The starting design was a 116-residue nanobody modelled against SsgA, a sporulation protein from actinomycetes.

Target sequence: MESIRTAERELPVRLVLSFAASVSVPMRLHYAAHDPYAVRATFSPLGRQGTVEWVFSREVLAEGMTAHAGHGDIRVWPGVGAARDVLYIALSSPAGSALIEASLQDVRLFLDESQSVVPLGGESRQFDLDTEVAHLLAGG

Starting nanobody: QLQLVESGGGLVQAGGSLRLSCTASGSWLFMGWFRQGPGKEREFVAYIPWFGSSTYYADSVKGRFTISRDNAKNTLYLQMNSLKSEDTAVYYCAARAAGNGARTVWGKGTRVTVSS

This is the structural model for those sequences.
Amino acid sequence: MESIRTAERELPVRLVLSFAASVSVPMRLHYAAHDPYAVRATFSPLGRQGTVEWVFSREVLAEGMTAHAGHGDIRVWPGVGAARDVLYIALSSPAGSALIEASLQDVRLFLDESQSVVPLGGESRQFDLDTEVAHLLAGG
Amino acid sequence: QLQLVESGGGLVQAGGSLRLSCTASGSWLFMGWFRQGPGKEREFVAYIPWFGSSTYYADSVKGRFTISRDNAKNTLYLQMNSLKSEDTAVYYCAARAAGNGARTVWGKGTRVTVSS
């Protein structure tokens, strides 16, 4: 039975609106063995917006736990001093930018669970190239 | 938002070498090369993730082609050595975009002709 092939964790995060204002929203992190390099972050609707999904590298998230990491649209870094328990996630798109504050411990727990599914550095053993190629060709 | 632009195609004699480039205008999780020969369906050539050292190749090109990336320039390369007439094709750059609503993106292609 291959029943343990995903990891999921829902956690509250703070969406920073301004210097003095933020709102708490749920974020759901999802990892699956069949897509071993990617993490999906889903945000619940806020106001009139629908569910928003971001896909990014698990290695970027893991690297961001201890140092400033990311490229282009996605940046991750840990807080310092009074914010040492916070993980910052900055997302940008043509529609706008968002700064997210998450519990560093909660994200660490998710990453640990994801490593039980597929260890960091072991992704190539789980990567299903034929399925990935089929999906790319069907989309093209 | 993500756009891909290939370059480097051309005419080359069998046994020769050619280097293809693909410049991306955004974030991606994977990039790779596909090709379509005359009268054939598009087929996989090589694939590489943004992070890590893993590379993936079709059996028909393994040992002859090398995929690489320069993340600072957001550019993907395909070094093609020991070219054969069977390698004649339009070569396409493809990517799984990162970010909001990640999707597959394709370039317009660059033509490679291997003459005997």
């Amino acid at each position: 039975m291959e029943s343990i092939r995903t990891a999921e964790r829902e956690l509250p995060v703070r969406l920073v609106l301004s210097f003095a204002a933020s709102v708490s929203v749920p974020m759901r992190l999802h990892y699956a063995a069949h897509d071993p390099y990617a993490v999906r972050a889903t945000f619940s609707p806020l106001g009139r917006q629908g569910t928003v999904e971001w896909v990014f590298s698990r290695e970027v998230l893991a690297e961001g736990m201890t140092a400033h990491a990311g490229h282009g649209d996605i940046r991750v870094w840990p807080g310092v001093g009074a914010a040492r328990d916070v993980l910052y996630i900055a997302l940008s798109s043509p529609a706008g930018s968002a700064l997210i504050e998450a519990s560093l411990q909660d994200v660490r727990l998710f990453l640990d669970e994801s490593q039980s599914v597929v260890p960091l550095g072991g992704e190539s053993r789980q990567f299903d190239l034929d399925t990935e190629v089929a999906h790319l060709l069907a989309g093209g | 938002q993500l756009q891909l632009v290939e370059s480097g195609g051309g005419l080359v004699q069998a046994g020769g070498s050619l280097r293809l480039s693909c410049t991306a205008s955004g974030s991606w999780l994977f990039m790779g090369w596909f090709r379509q020969g005359p009268g054939k369906e598009r087929e996989f050539v090589a694939y590489i993730p943004w992070f890590g050292s893993s590379t993936y190749y079709a059996d028909s090109v393994k040992g002859r082609f090398t995929i690489s990336r320069d993340n600072a320039k957001n550019t993907l390369y395909l070094q093609m050595n020991s070219l054969k007439s069977e390698d004649t094709a339009v070569y396409y750059c493809a990517a799984r975009a990162a970010g909001n609503g990640a999707r597959t993106v394709w370039g317009k292609g660059t033509r490679v002709t291997v003459s005997s």

Residues are numbered sequentially along each chain, not by an antibody scheme. The nanobody's CDR3 loop lay along a target strand, with G99 and G101 making backbone hydrogen bonds to SsgA's V55 and E53. The binder's F30, P49 and Y56 gathered around target Y37, while its framework residues F34, F44 and W106 covered a greasy helical surface formed by target L129, V133, L136 and L137.

All structures and binding changes here are a model's predictions, not measurements. Each mutant was made from the running best, initially the starting design, and compared with it.

## Mutant 1: Y47F

Binder Y47, just ahead of CDR2, rested against target F127, E132 and L136 and hydrogen-bonded to E132. With Y47F, predicted binding was essentially unchanged, and the tyrosine stayed. Phenylalanine lost the hydrogen bond but kept the packing and also reached target L129, suggesting that the ring mattered more than its hydroxyl.

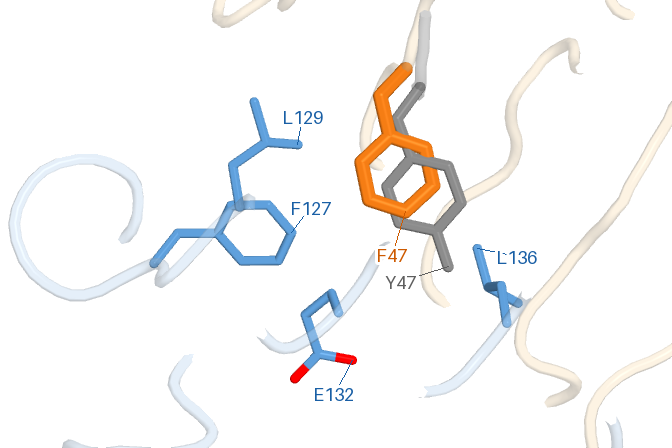
Y47F, with the old side chain in gray, the new one in orange, and target F127, L129, E132 and L136 in blue. Here and below, any dashes link polar atoms that lie close in one sampled model; the discussion ignores those that don't recur across predictions.

## Mutant 2: Y47R

Y47R replaced the same ring, beside target F127, E132 and L136, with a flexible, positively charged chain. This mutant was predicted to bind far more weakly. The model could not place it reliably, but the nearby target glutamate apparently did not compensate for losing an aromatic ring among hydrophobic neighbors.

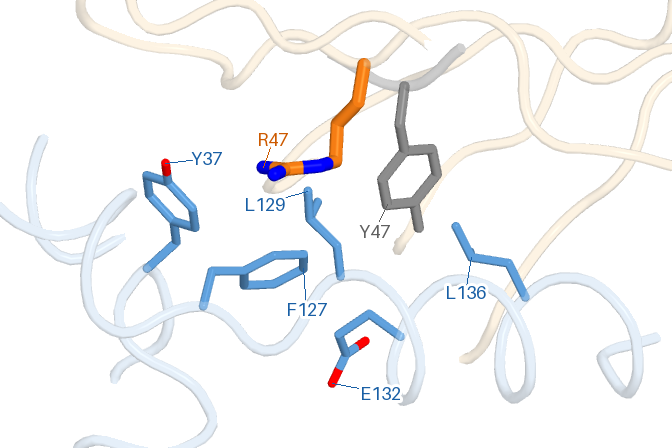
Y47R among target Y37, F127, L129, E132 and L136.

## Mutant 3: Y56E

At the far end of CDR2, Y56E put an acid in place of a tyrosine that hydrogen-bonded to target Y37 and leaned on F127 and L129. Predicted binding was weaker, and the mutant's placement was uncertain. A carboxylate is probably a poor substitute for a ring covering these nonpolar side chains.

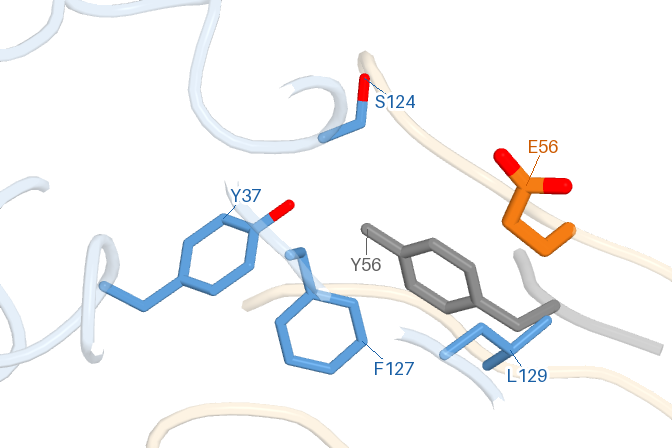
Y56E beside target Y37, S124, F127 and L129.

## Mutant 4: A98F

A98F enlarged a CDR3 alanine that only grazed target V55 and I74. The change was predicted to destabilize the complex severely. No dependable structure emerged, though crowding is a plausible cause: a lightly touching methyl group does not necessarily have room around it for a phenyl ring.

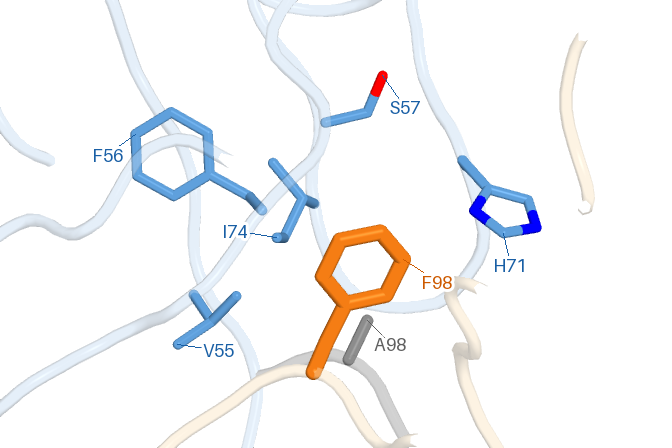
A98F with target V55, F56, S57, H71 and I74.

## Mutant 5: R96K

Near the base of CDR3, R96 formed salt bridges with target D35 and E132, close to the like charge of target R40. R96K kept the positive charge on a shorter side chain. Predicted binding was greatly reduced, with no trustworthy arrangement to inspect. Charge alone seems insufficient, perhaps because lysine lacks arginine's reach and its broad, flat hydrogen-bonding group.

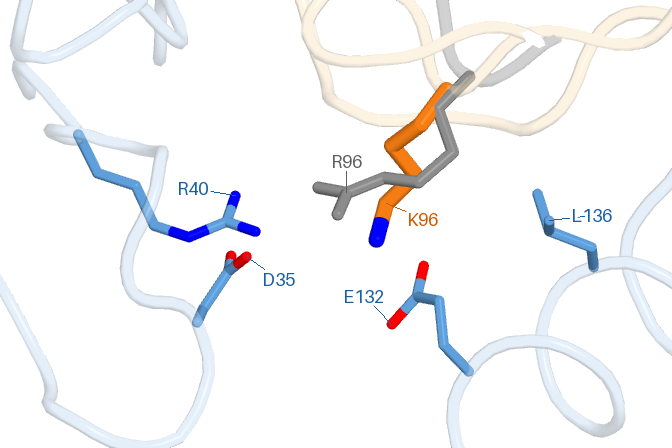
R96K near target D35, R40, E132 and L136.

## Mutant 6: G99L

G99L added a branched side chain where the CDR3 backbone hydrogen-bonded to that of target V55. It was expected to reduce affinity sharply, and the new contacts could not be established. Glycine can approach closely and adopt backbone angles that other residues resist, and either property may be needed to pair with this strand.

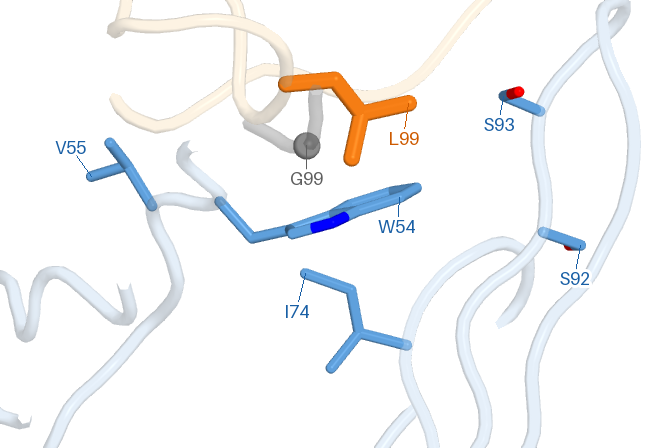
G99L alongside target W54, V55, I74, S92 and S93.

## Mutant 7: S27T

In CDR1, S27 donated a hydrogen bond to the backbone of target D73. S27T retained the hydroxyl and added a methyl group. Predicted binding weakened, leaving the starting design as the running best. The model gave no clear placement, but threonine's branch may have crowded the target loop or misdirected the hydroxyl.

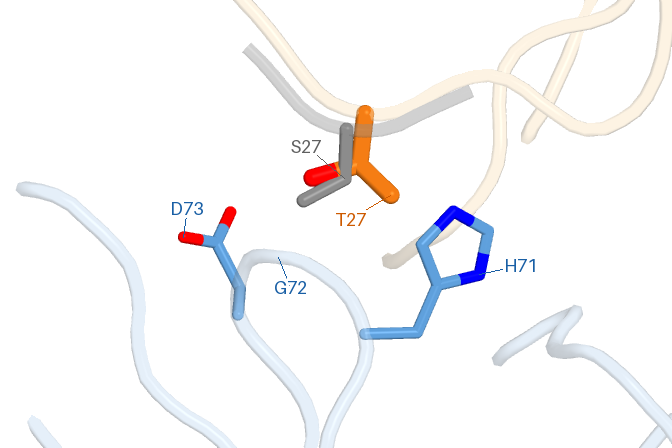
S27T next to target H71, G72 and D73.

## Mutant 8: N100Y

N100 sat between the strand-pairing glycines of CDR3 and touched target W54. N100Y was predicted to stabilize the complex, and it became the running best. The tyrosine kept the W54 contact and extended to target V52 and S93, so its ring probably helped by covering more surface beside the paired backbones. Contacts also shifted elsewhere: binder Y47 reached target L129, while binder Y56 lost its hydrogen bond to target Y37.

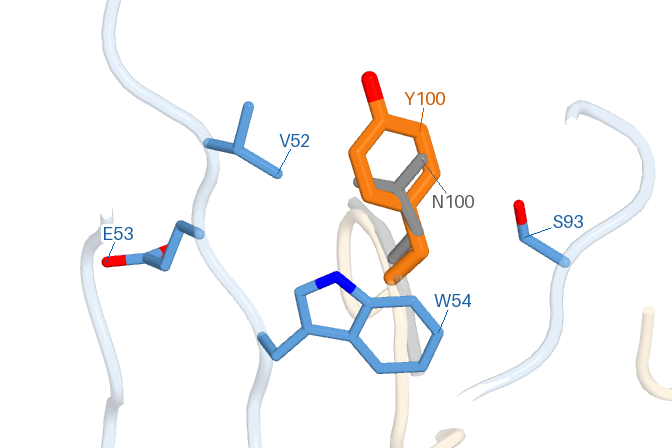
N100Y with target V52, E53, W54 and S93.

## Mutant 9: S27Y

In the new running best, binder S27 hydrogen-bonded to target D73 and the backbone of H71. S27Y put its hydroxyl at the end of a large ring. Predicted binding was much weaker, and the serine was kept. Without a reliable structure the cause is uncertain, but the threonine and tyrosine results together suggest little tolerance for extra bulk.

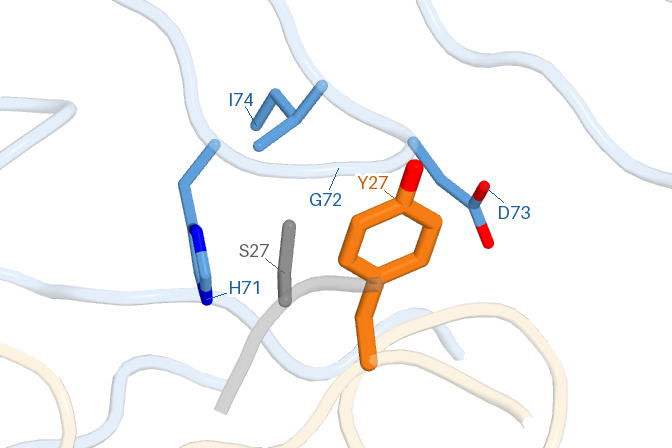
S27Y beside target H71, G72, D73 and I74.

## Mutant 10: F51V

F51V trimmed a CDR2 phenylalanine that lay against target E59. The mutant was predicted to bind more tightly, so the change was carried forward with N100Y. Valine still touched E59 and also met target Y37. A compact side chain may fit between these residues more comfortably than a phenyl ring, while placing less nonpolar bulk beside the acid.

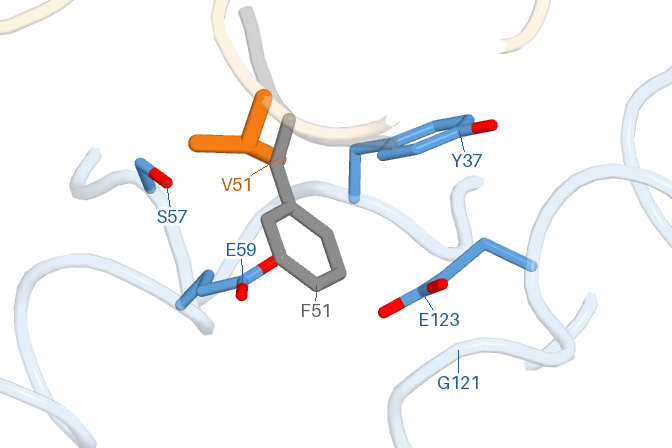
F51V among target Y37, S57, E59, G121 and E123.

## Mutant 11: S54G

S54G removed the side chain of a CDR2 serine that merely brushed target Y37 and S124. Predicted binding was reduced, and the change was dropped. Glycine stayed in faint contact with Y37, and binder Y47 lost its contact with target L129. These small differences do not clearly explain the result; a floppier loop is one possibility.

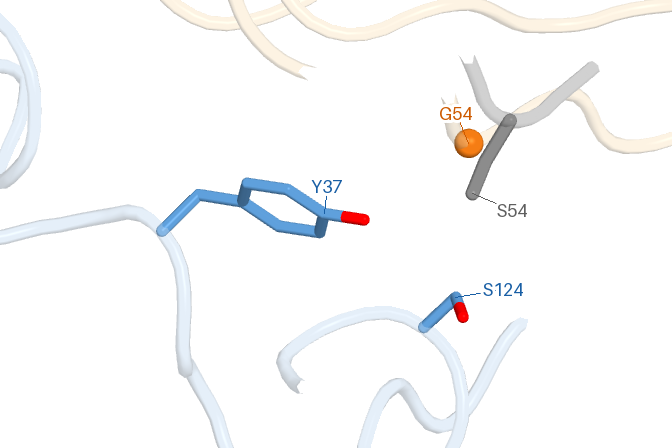
S54G near target Y37 and S124.

## Mutant 12: F30W

F30W enlarged the CDR1 ring that nestled against target Y37 and F127. Predicted binding was far stronger, and the change joined N100Y and F51V in the running best. Tryptophan kept both aromatic partners and added target E132, probably filling this part of the interface more completely.

The surroundings adjusted too. The backbone of binder W28 gained a hydrogen bond to target H71, while binder S27 lost its bonds to the backbone of target H71 and D73. Binder L29 traded target V55 for Y37, and binder F34 picked up target V133. Some of the benefit may have come from this resettling.

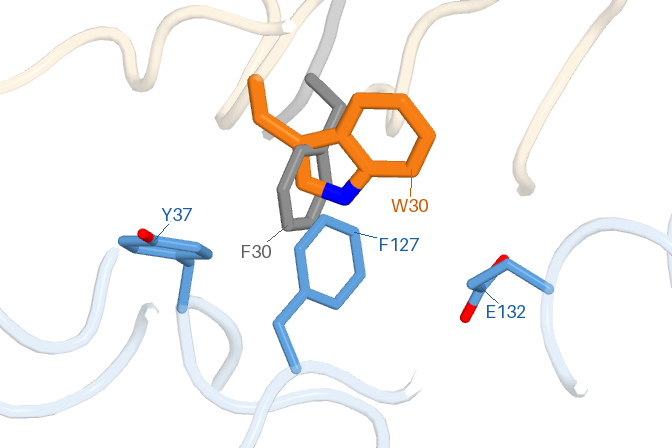
F30W against target Y37, F127 and E132.

## Mutant 13: V105S

At the end of CDR3, V105 made only glancing contact with target L136. V105S left predicted binding about the same and was not adopted. Serine found no consistent partner on the target, as might be expected at a position that contributed little in the first place.

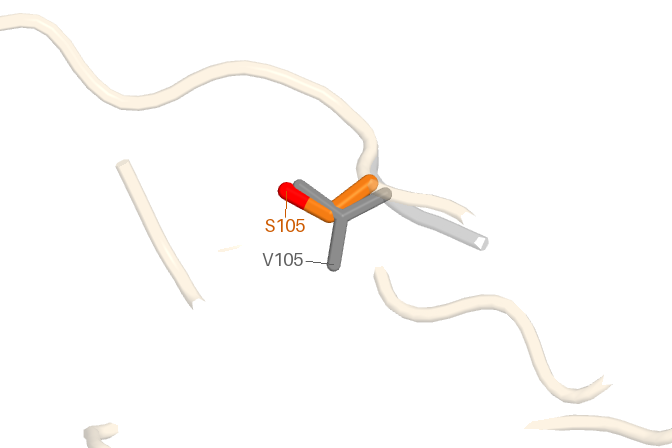
V105S, with no target residue close enough to be drawn.

## Mutant 14: W50Q

W50 in CDR2 both pressed against target H71 and hydrogen-bonded to it. W50Q was expected to reduce affinity, so tryptophan remained. Glutamine made no lasting target contact, and the bond from binder W28 to target H71 also vanished. Although glutamine can form hydrogen bonds, it probably lacked the broad, rigid surface needed to hold this histidine.

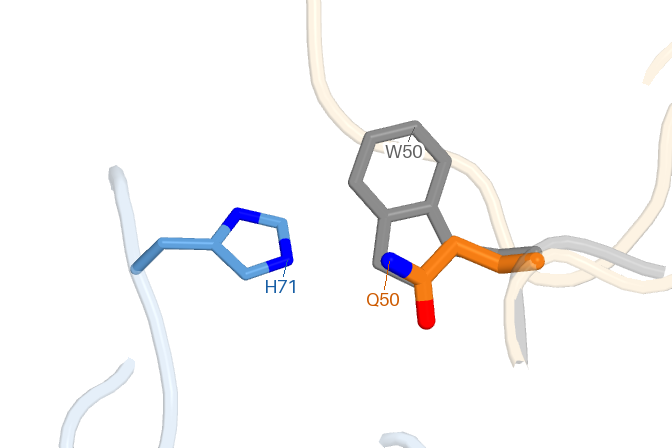
W50Q beside target H71.

## Mutant 15: Y56D

By this stage, binder Y56 rested on target S124. Y56D swapped it for a short acid, and the result was weaker predicted binding. Aspartate only skimmed target L129, and binder Y47 lost its packing against target Y37. New contacts elsewhere, including a hydrogen bond from binder S54 to target S124, did not make up the difference. As with Y56E, the cost could reflect the missing ring, the added charge or both.

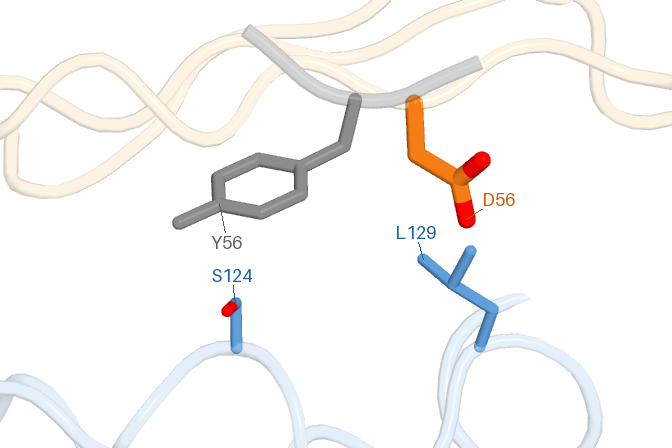
Y56D near target S124 and L129.

## Mutant 16: V51I

V51I added a carbon to the binder valine touching target E59. Predicted binding held roughly steady, and the running best kept valine. Isoleucine made the same contact, while binder T104 lost touch with target L136. The site appears to accept either branched side chain.

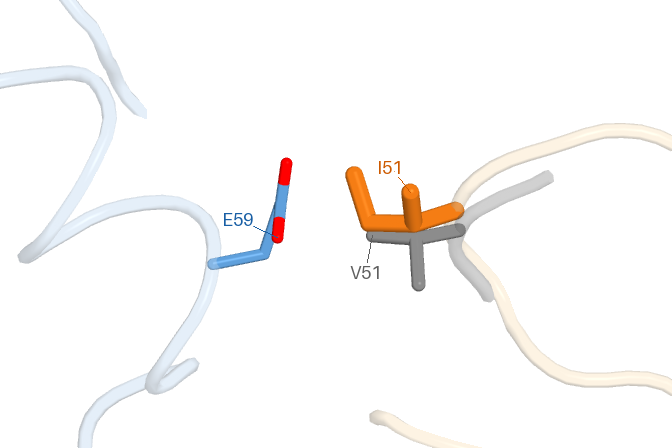
V51I next to target E59.

## The final design

The best design overall was mutant 12, which combined F30W, F51V and N100Y and was predicted to bind far more tightly than the start.

Final nanobody: QLQLVESGGGLVQAGGSLRLSCTASGSWLWMGWFRQGPGKEREFVAYIPWVGSSTYYADSVKGRFTISRDNAKNTLYLQMNSLKSEDTAVYYCAARAAGYGARTVWGKGTRVTVSS

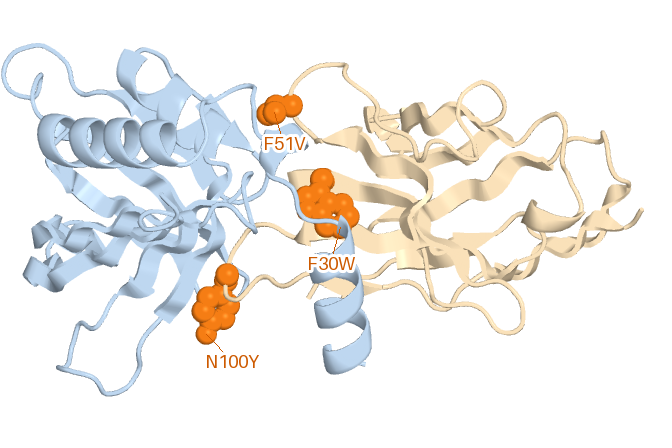
The final complex, with SsgA in pale blue, the nanobody in pale orange and the side chains that differ from the start as orange spheres.

## What SsgA wants from a binder

The predictions favor aromatic packing around target Y37 and F127, with tryptophan at binder position 30 and a ring at 47, where tyrosine and phenylalanine did about equally well. Nearby, they prefer tyrosine at binder position 56, tryptophan at 50 against target H71, and valine or isoleucine at 51 beside target E59. Binder F34, F44 and W106 covered the target's hydrophobic helix, although no mutant tested them.

Along the target strand from V52 to V55, the favored binder pairs its backbone through G99 and G101 and lays a tyrosine at 100 over target V52 and W54. It also keeps arginine at 96, which retained its salt bridge to target D35 in the final complex.

The predictions argue against extra bulk at binder positions 27, 98 and 99, acids at 56, arginine at 47, glutamine at 50, glycine at 54 and even lysine at 96. Larger rings were favored where they extended existing packing against the target's own aromatic residues, while the small residues lying close to its backbone were best left small.